The target, (3R)-hydroxymyristoyl-ACP dehydratase from Burkholderiales genera incertae sedis: MKTEAPIPAYRADHPAFDGHFPGNPIVPGVLLLDAAVHAACGDTPLRIDSAKFLGVVRPDEPLTLQLTQRGERQDFALAQGERAVAAGTFAPLPAAPSST

The starting antibody Fv, with each chain numbered sequentially: VH: QVQLLESGGKLVKPGGSLRLSCAASGFTFSKYYMIWIRQAPGKGLEWISYIEDDDDEKIYADSLMGRFTISRDNAKNSLYLQMNSLRTEDTAVYYCARFLTYETPRFKVPAGADHWGQGTLVTVSS VL: DIVMTQSPLSLPVTPGEPASISCRSSQSLQNLLGVQLLEWYLQKPGQSPQLLIYLASNRLSGVPDRFSGSGSGTDFTLKISRVEAEDAGVYYCMQTYNDQFTFGGGTKVEIK

The site combines the target's N-terminal stretch, M1 to P6, with a largely hydrophobic patch around A40, L67 and F90 and a polar edge at Q69 and R70. Heavy-chain loops hold the N-terminus, while light-chain loops cover the patch and reach Q69. Every structure here is computed, and every binding outcome is inferred from those structures, never measured.

What does light-chain Y97F do to the starting design, our first baseline? Predicted binding is about the same. Phenylalanine loses tyrosine's hydrogen bond to target Q69 but still rests against that residue, which suggests the hydroxyl adds little. The baseline stays.

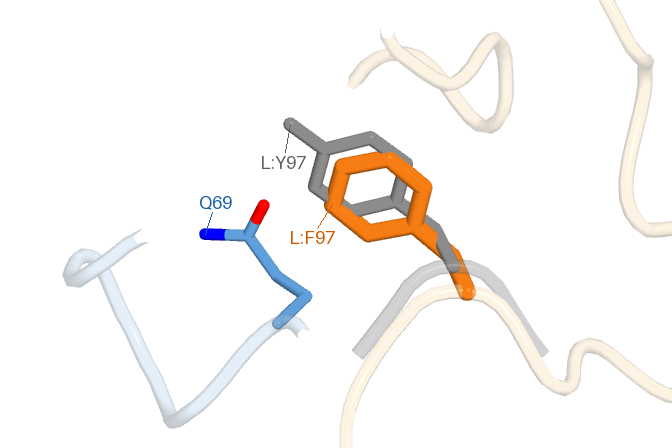
Light-chain Y97F beside target Q69, with the old side chain gray, the new one orange and target residues blue. Dashes in these pictures mark polar contacts in a single prediction; only those that persist from model to model count as bonds in the text.

What about heavy-chain T104N/F107Y? This is a predicted gain, and the mutant becomes the baseline. Position 104 has no lasting target contact before or after. F107 grazed target E4, A5 and P6, whereas tyrosine grazes only E4. These contacts don't explain the gain, and neither substitution can be credited alone.

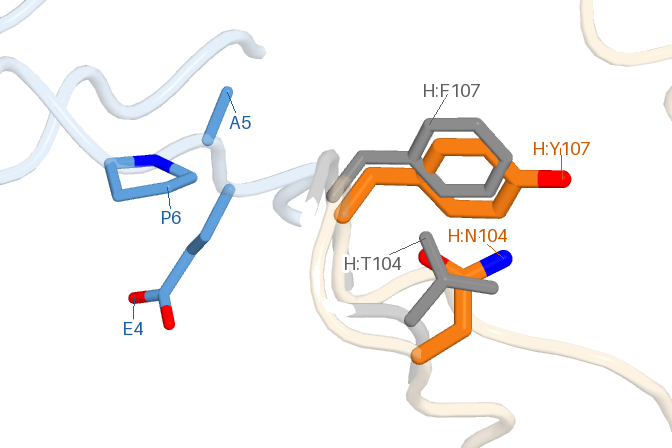
Heavy-chain T104N/F107Y with target E4, A5 and P6.

Does heavy-chain R106K matter? The model sees no real difference, so it is not kept. Both side chains are long and positively charged, and both merely brush target E4, A5 and P6.

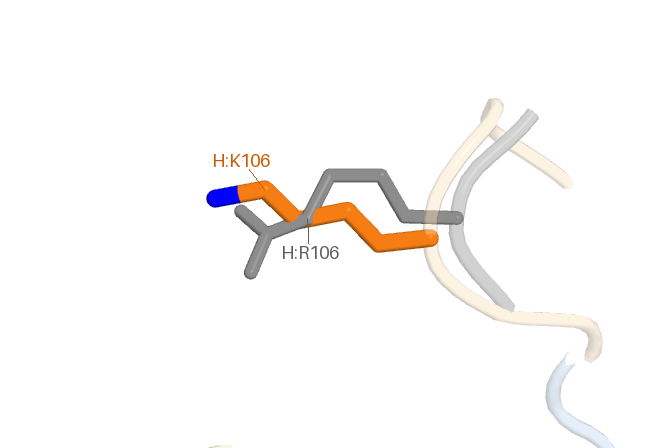
Heavy-chain R106K, with no target residue near enough to draw.

How does light-chain Y97F fare on this baseline? Predicted binding is again unchanged, and tyrosine stays. The ring still lies against target Q69 without the hydrogen bond, while light-chain N31 picks up one to target T3.

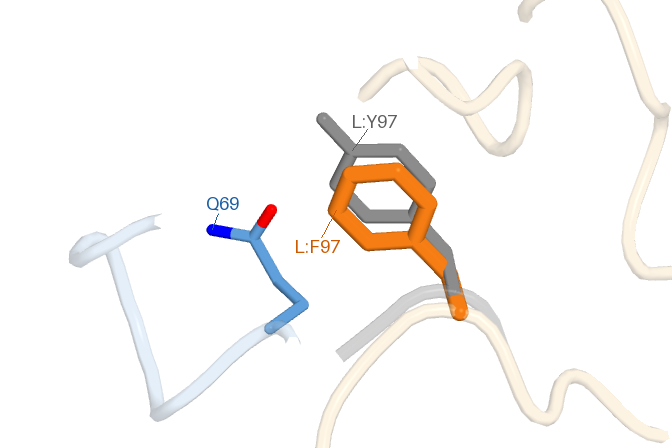
Light-chain Y97F next to target Q69.

What happens with heavy-chain E52W/Y107V/K108Y plus light-chain L32T? The mutant is far less likely to bind, by the model, and is dropped. In the baseline, heavy-chain E52 forms a salt bridge with target K2, heavy-chain K108 bonds backbone to backbone with target E4, and Y107 skims E4. Light-chain L32 nestles against target A40, L46, L67 and Q74. The mutant cannot be placed reliably, so its contacts are unknown. Losing a charge pair and a hydrophobic anchor together is a plausible cause.

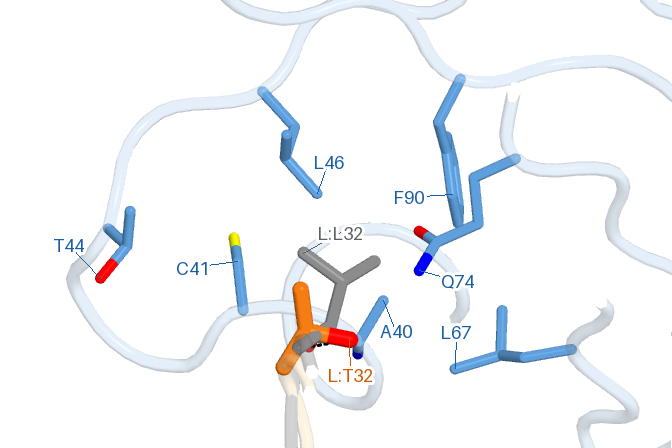
Light-chain L32T amid target A40, L46, L67, Q74 and F90.

And heavy-chain F29V/F99Y/R106K with light-chain N98Q? Predicted binding is stronger, making this the new baseline. Light-chain N98 leaned on target Q69; the longer glutamine reaches target G71 and hydrogen-bonds to its backbone, while light-chain D99 lets go of target R70 and G71. On the heavy chain, position 99 keeps an aromatic ring on target M1, position 29 stays out of contact, and 106 remains peripheral.

Elsewhere, heavy-chain Y33 bonds to the backbone of target K2, heavy-chain D55 pairs with K2's charge, and light-chain N31 bonds to target T3. A better grip on the N-terminus may contribute, but no single substitution can claim the gain, and R106K alone was neutral.

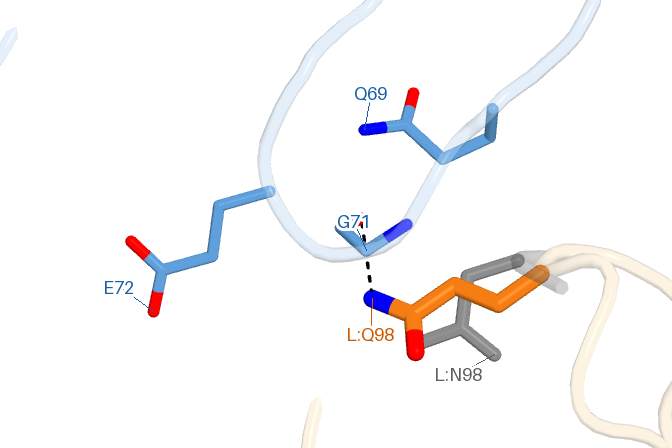
Light-chain N98Q with target Q69, G71 and E72.

What does heavy-chain A113L do? It brings a predicted loss and is discarded. Neither residue makes steady contact with the target, yet heavy-chain Y33 loses its bond to the backbone of target K2. The larger side chain may disturb the base of CDR-H3 and shift its neighbors.

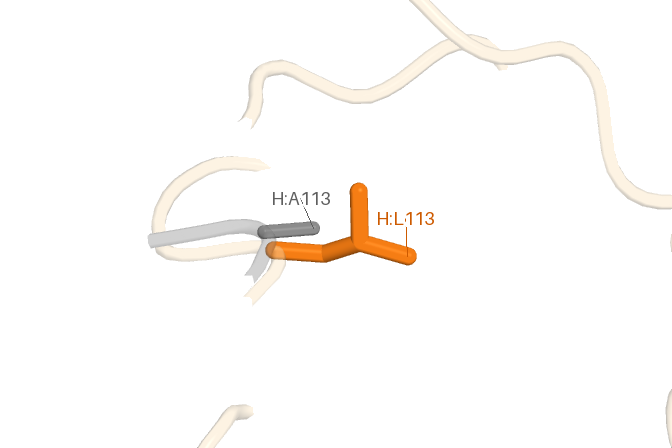
Heavy-chain A113L, with no target residue close enough to show.

How about light-chain L33F? The mutant is predicted to bind more weakly, so leucine stays. Phenylalanine keeps leucine's contacts with target T3, A5, A40 and L67 and adds E4, while heavy-chain P110 also meets T3. But light-chain N31 loses its hydrogen bond to T3. The rigid ring may fit this space less well, despite touching more of it.

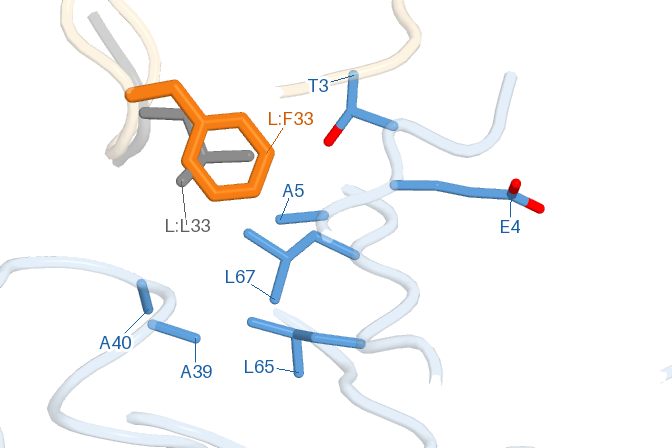
Light-chain L33F among target T3, E4, A5, A40 and L67.

What comes of heavy-chain Y33L/E52D/P105L with light-chain Y97Q? Predicted binding is much weaker, and the baseline holds. Heavy-chain L33 still touches target M1 but cannot make tyrosine's hydrogen bond to the target K2 backbone. The shorter D52 hardly reaches K2, although heavy-chain D54 takes up a salt bridge there. Position 105 skims target P6 either way, and light-chain Q97 only grazes target Q69. Several contacts erode at once, so the blame cannot be divided.

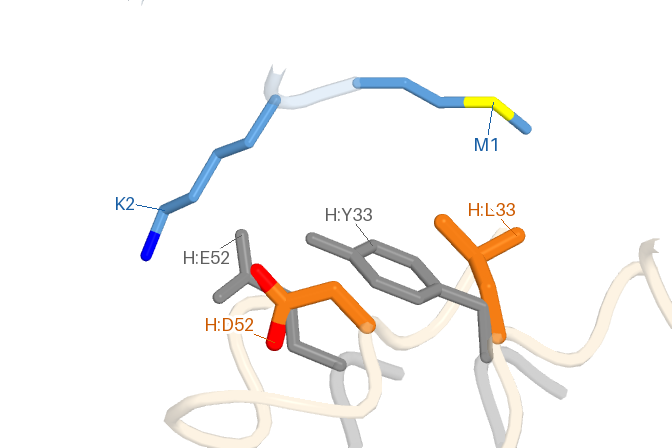
Heavy-chain Y33L/E52D with target M1 and K2.

Does light-chain Y97F behave differently in this background? The prediction stays level, and it is not adopted. Once more, the ring remains on target Q69 and the hydrogen bond goes. Light-chain L32 gains contact with target L46 as light-chain L33 slips off target A5.

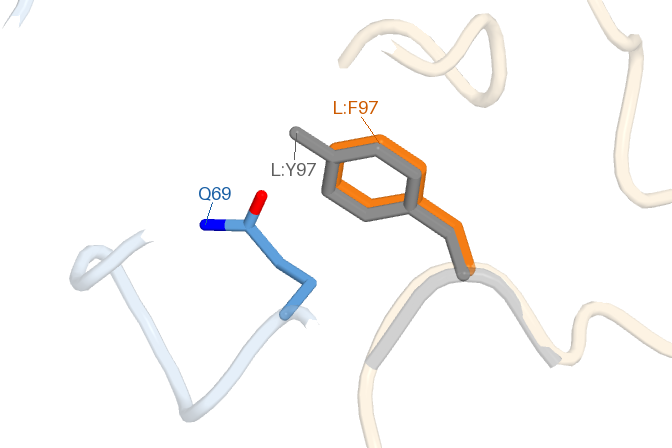
Light-chain Y97F alongside target Q69.

What about heavy-chain Y50K/I59F/Y99R with light-chain Y97L? The result is a large predicted loss, and none of these carries forward. Heavy-chain Y50 and Y99 both pressed on target M1, with Y50 also bonding to its backbone; lysine and arginine scarcely touch it. Positive charges are probably poor company for a greasy methionine at the amino terminus, though this mutant doesn't isolate them.

Heavy-chain F59 makes firmer contact with target R70, and light-chain L97 trades the hydrogen bond to target Q69 for a backbone bond to M1. These evidently fail to compensate, and heavy-chain Y33 also loses its bond to target K2.

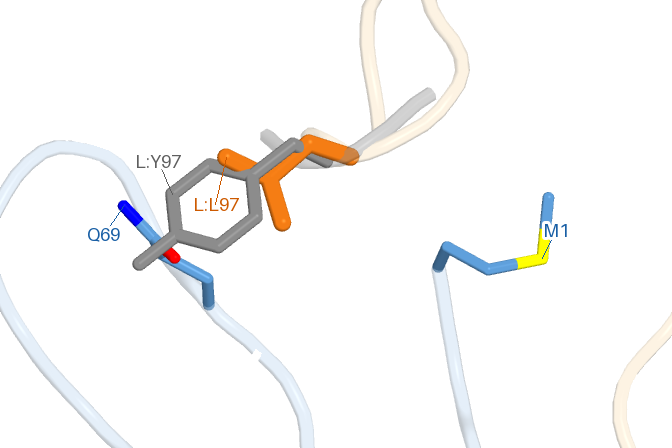
Light-chain Y97L with target M1 and Q69.

How does heavy-chain Y107S fare with light-chain L32Q? The pair is predicted to bind far more weakly and is set aside. The tyrosine only brushed target T3 and E4, whereas the leucine sat against target A40, L67, Q74 and F90. The model finds no trustworthy placement for the mutant. A polar residue on that hydrophobic patch is the natural suspect, but both mutants that replace L32 also replace Y107.

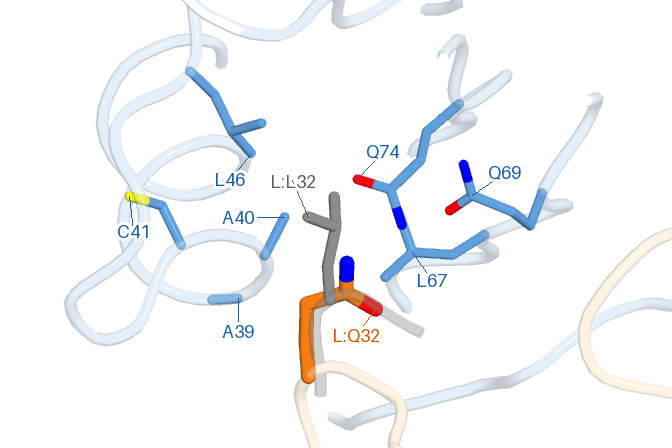
Light-chain L32Q facing target A40, L46, L67 and Q74.

What does light-chain Y97W do? Predicted binding falls sharply, so tyrosine remains. Tryptophan lies against target Q69 without the hydrogen bond, and light-chain L32 adds contacts with target L46 and L93. Phenylalanine lost the same bond harmlessly, so the bulk of the indole is the likelier problem, although the contacts don't show this directly.

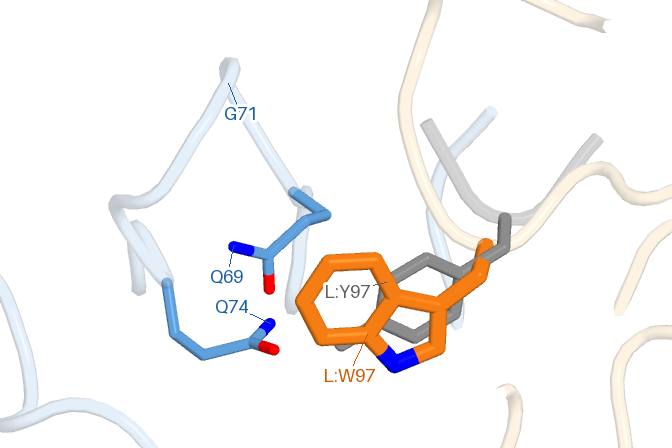
Light-chain Y97W near target Q69, G71 and Q74.

And light-chain L37F? The mutant is more likely to bind, by the model, and becomes the baseline. Leucine had no steady target contact, but phenylalanine reaches both target M1 and Q69, apparently filling a gap between them. Heavy-chain Y107 settles on target T3, heavy-chain K108 forms a salt bridge with target E4, and light-chain N31 meets Q69. In exchange, heavy-chain Y50 releases M1 and heavy-chain Y33 loses its bond to target K2.

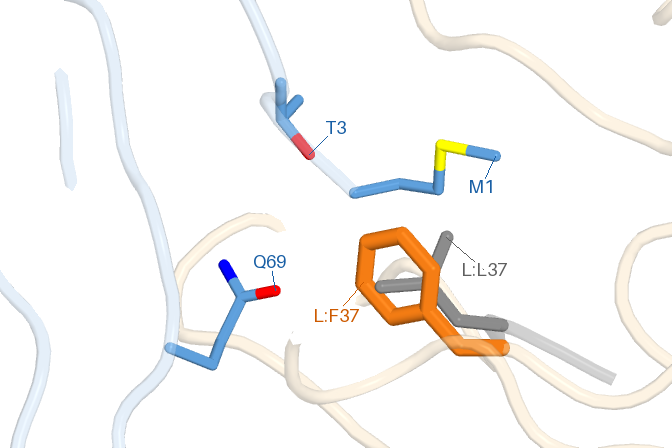
Light-chain L37F with target M1, T3 and Q69.

Does heavy-chain T101P change anything? Predicted binding holds steady, and threonine is retained. Neither residue engages the target. Heavy-chain E57 gains a salt bridge with target R70 as heavy-chain K108 loses its own with E4. Light-chain Q98 moves against target G71 and light-chain N31 leaves Q69, with no apparent net benefit.

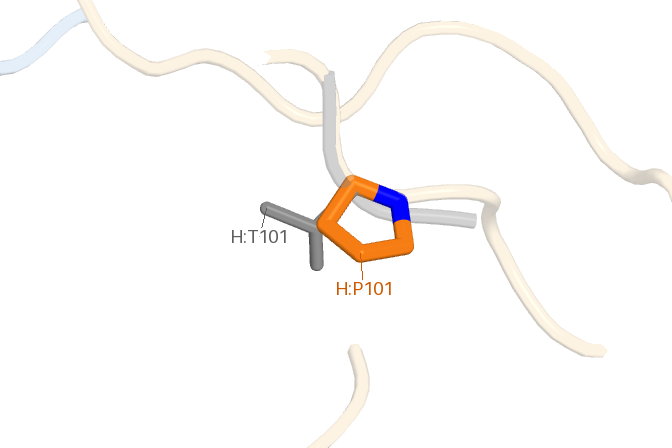
Heavy-chain T101P, with no target residue within drawing range.

The best design carries heavy-chain F29V/F99Y/T104N/R106K/F107Y and light-chain L37F/N98Q. It is predicted to bind far more tightly than the start, with moderate confidence in the modelled interface.

Its sequence: VH: QVQLLESGGKLVKPGGSLRLSCAASGFTVSKYYMIWIRQAPGKGLEWISYIEDDDDEKIYADSLMGRFTISRDNAKNSLYLQMNSLRTEDTAVYYCARYLTYENPKYKVPAGADHWGQGTLVTVSS VL: DIVMTQSPLSLPVTPGEPASISCRSSQSLQNLLGVQFLEWYLQKPGQSPQLLIYLASNRLSGVPDRFSGSGSGTDFTLKISRVEAEDAGVYYCMQTYQDQFTFGGGTKVEIK

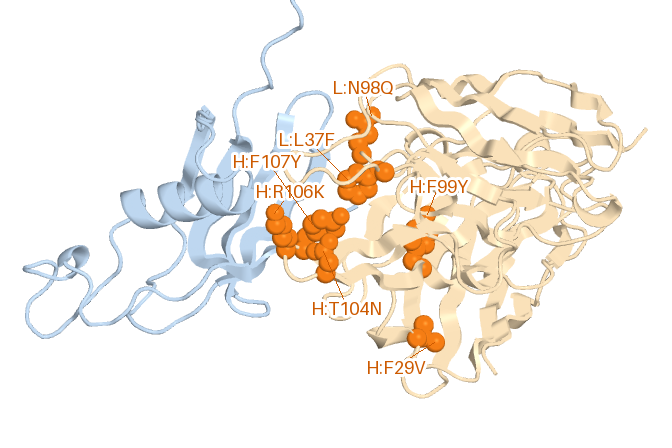
The whole final complex, with the target pale blue, the binder pale orange and side chains that differ from the start as orange spheres.

What does this target want? The predictions favor enclosing its M1 with aromatic and nonpolar side chains: heavy-chain Y33, Y99 and P110, and light-chain F37 and F101. They favor complementary charges beside it, with heavy-chain E52 and D55 on target K2, and heavy-chain K108 on E4. On the hydrophobic patch around target A40 and L67, the favored design keeps leucines at light-chain 32 and 33. At the polar edge, tyrosine or phenylalanine at light-chain 97 suits target Q69, and light-chain Q98 reaches the backbone of G71.

The predictions argue against extra bulk at light-chain 33 and 97 or heavy-chain 113. Less certainly, since these changes came in groups, they disfavor polar residues at light-chain 32, positive charges around target M1, and shortening or removing the acid at heavy-chain 52. A larger side chain is favored where it seems to fill unused space, as phenylalanine does at light-chain 37.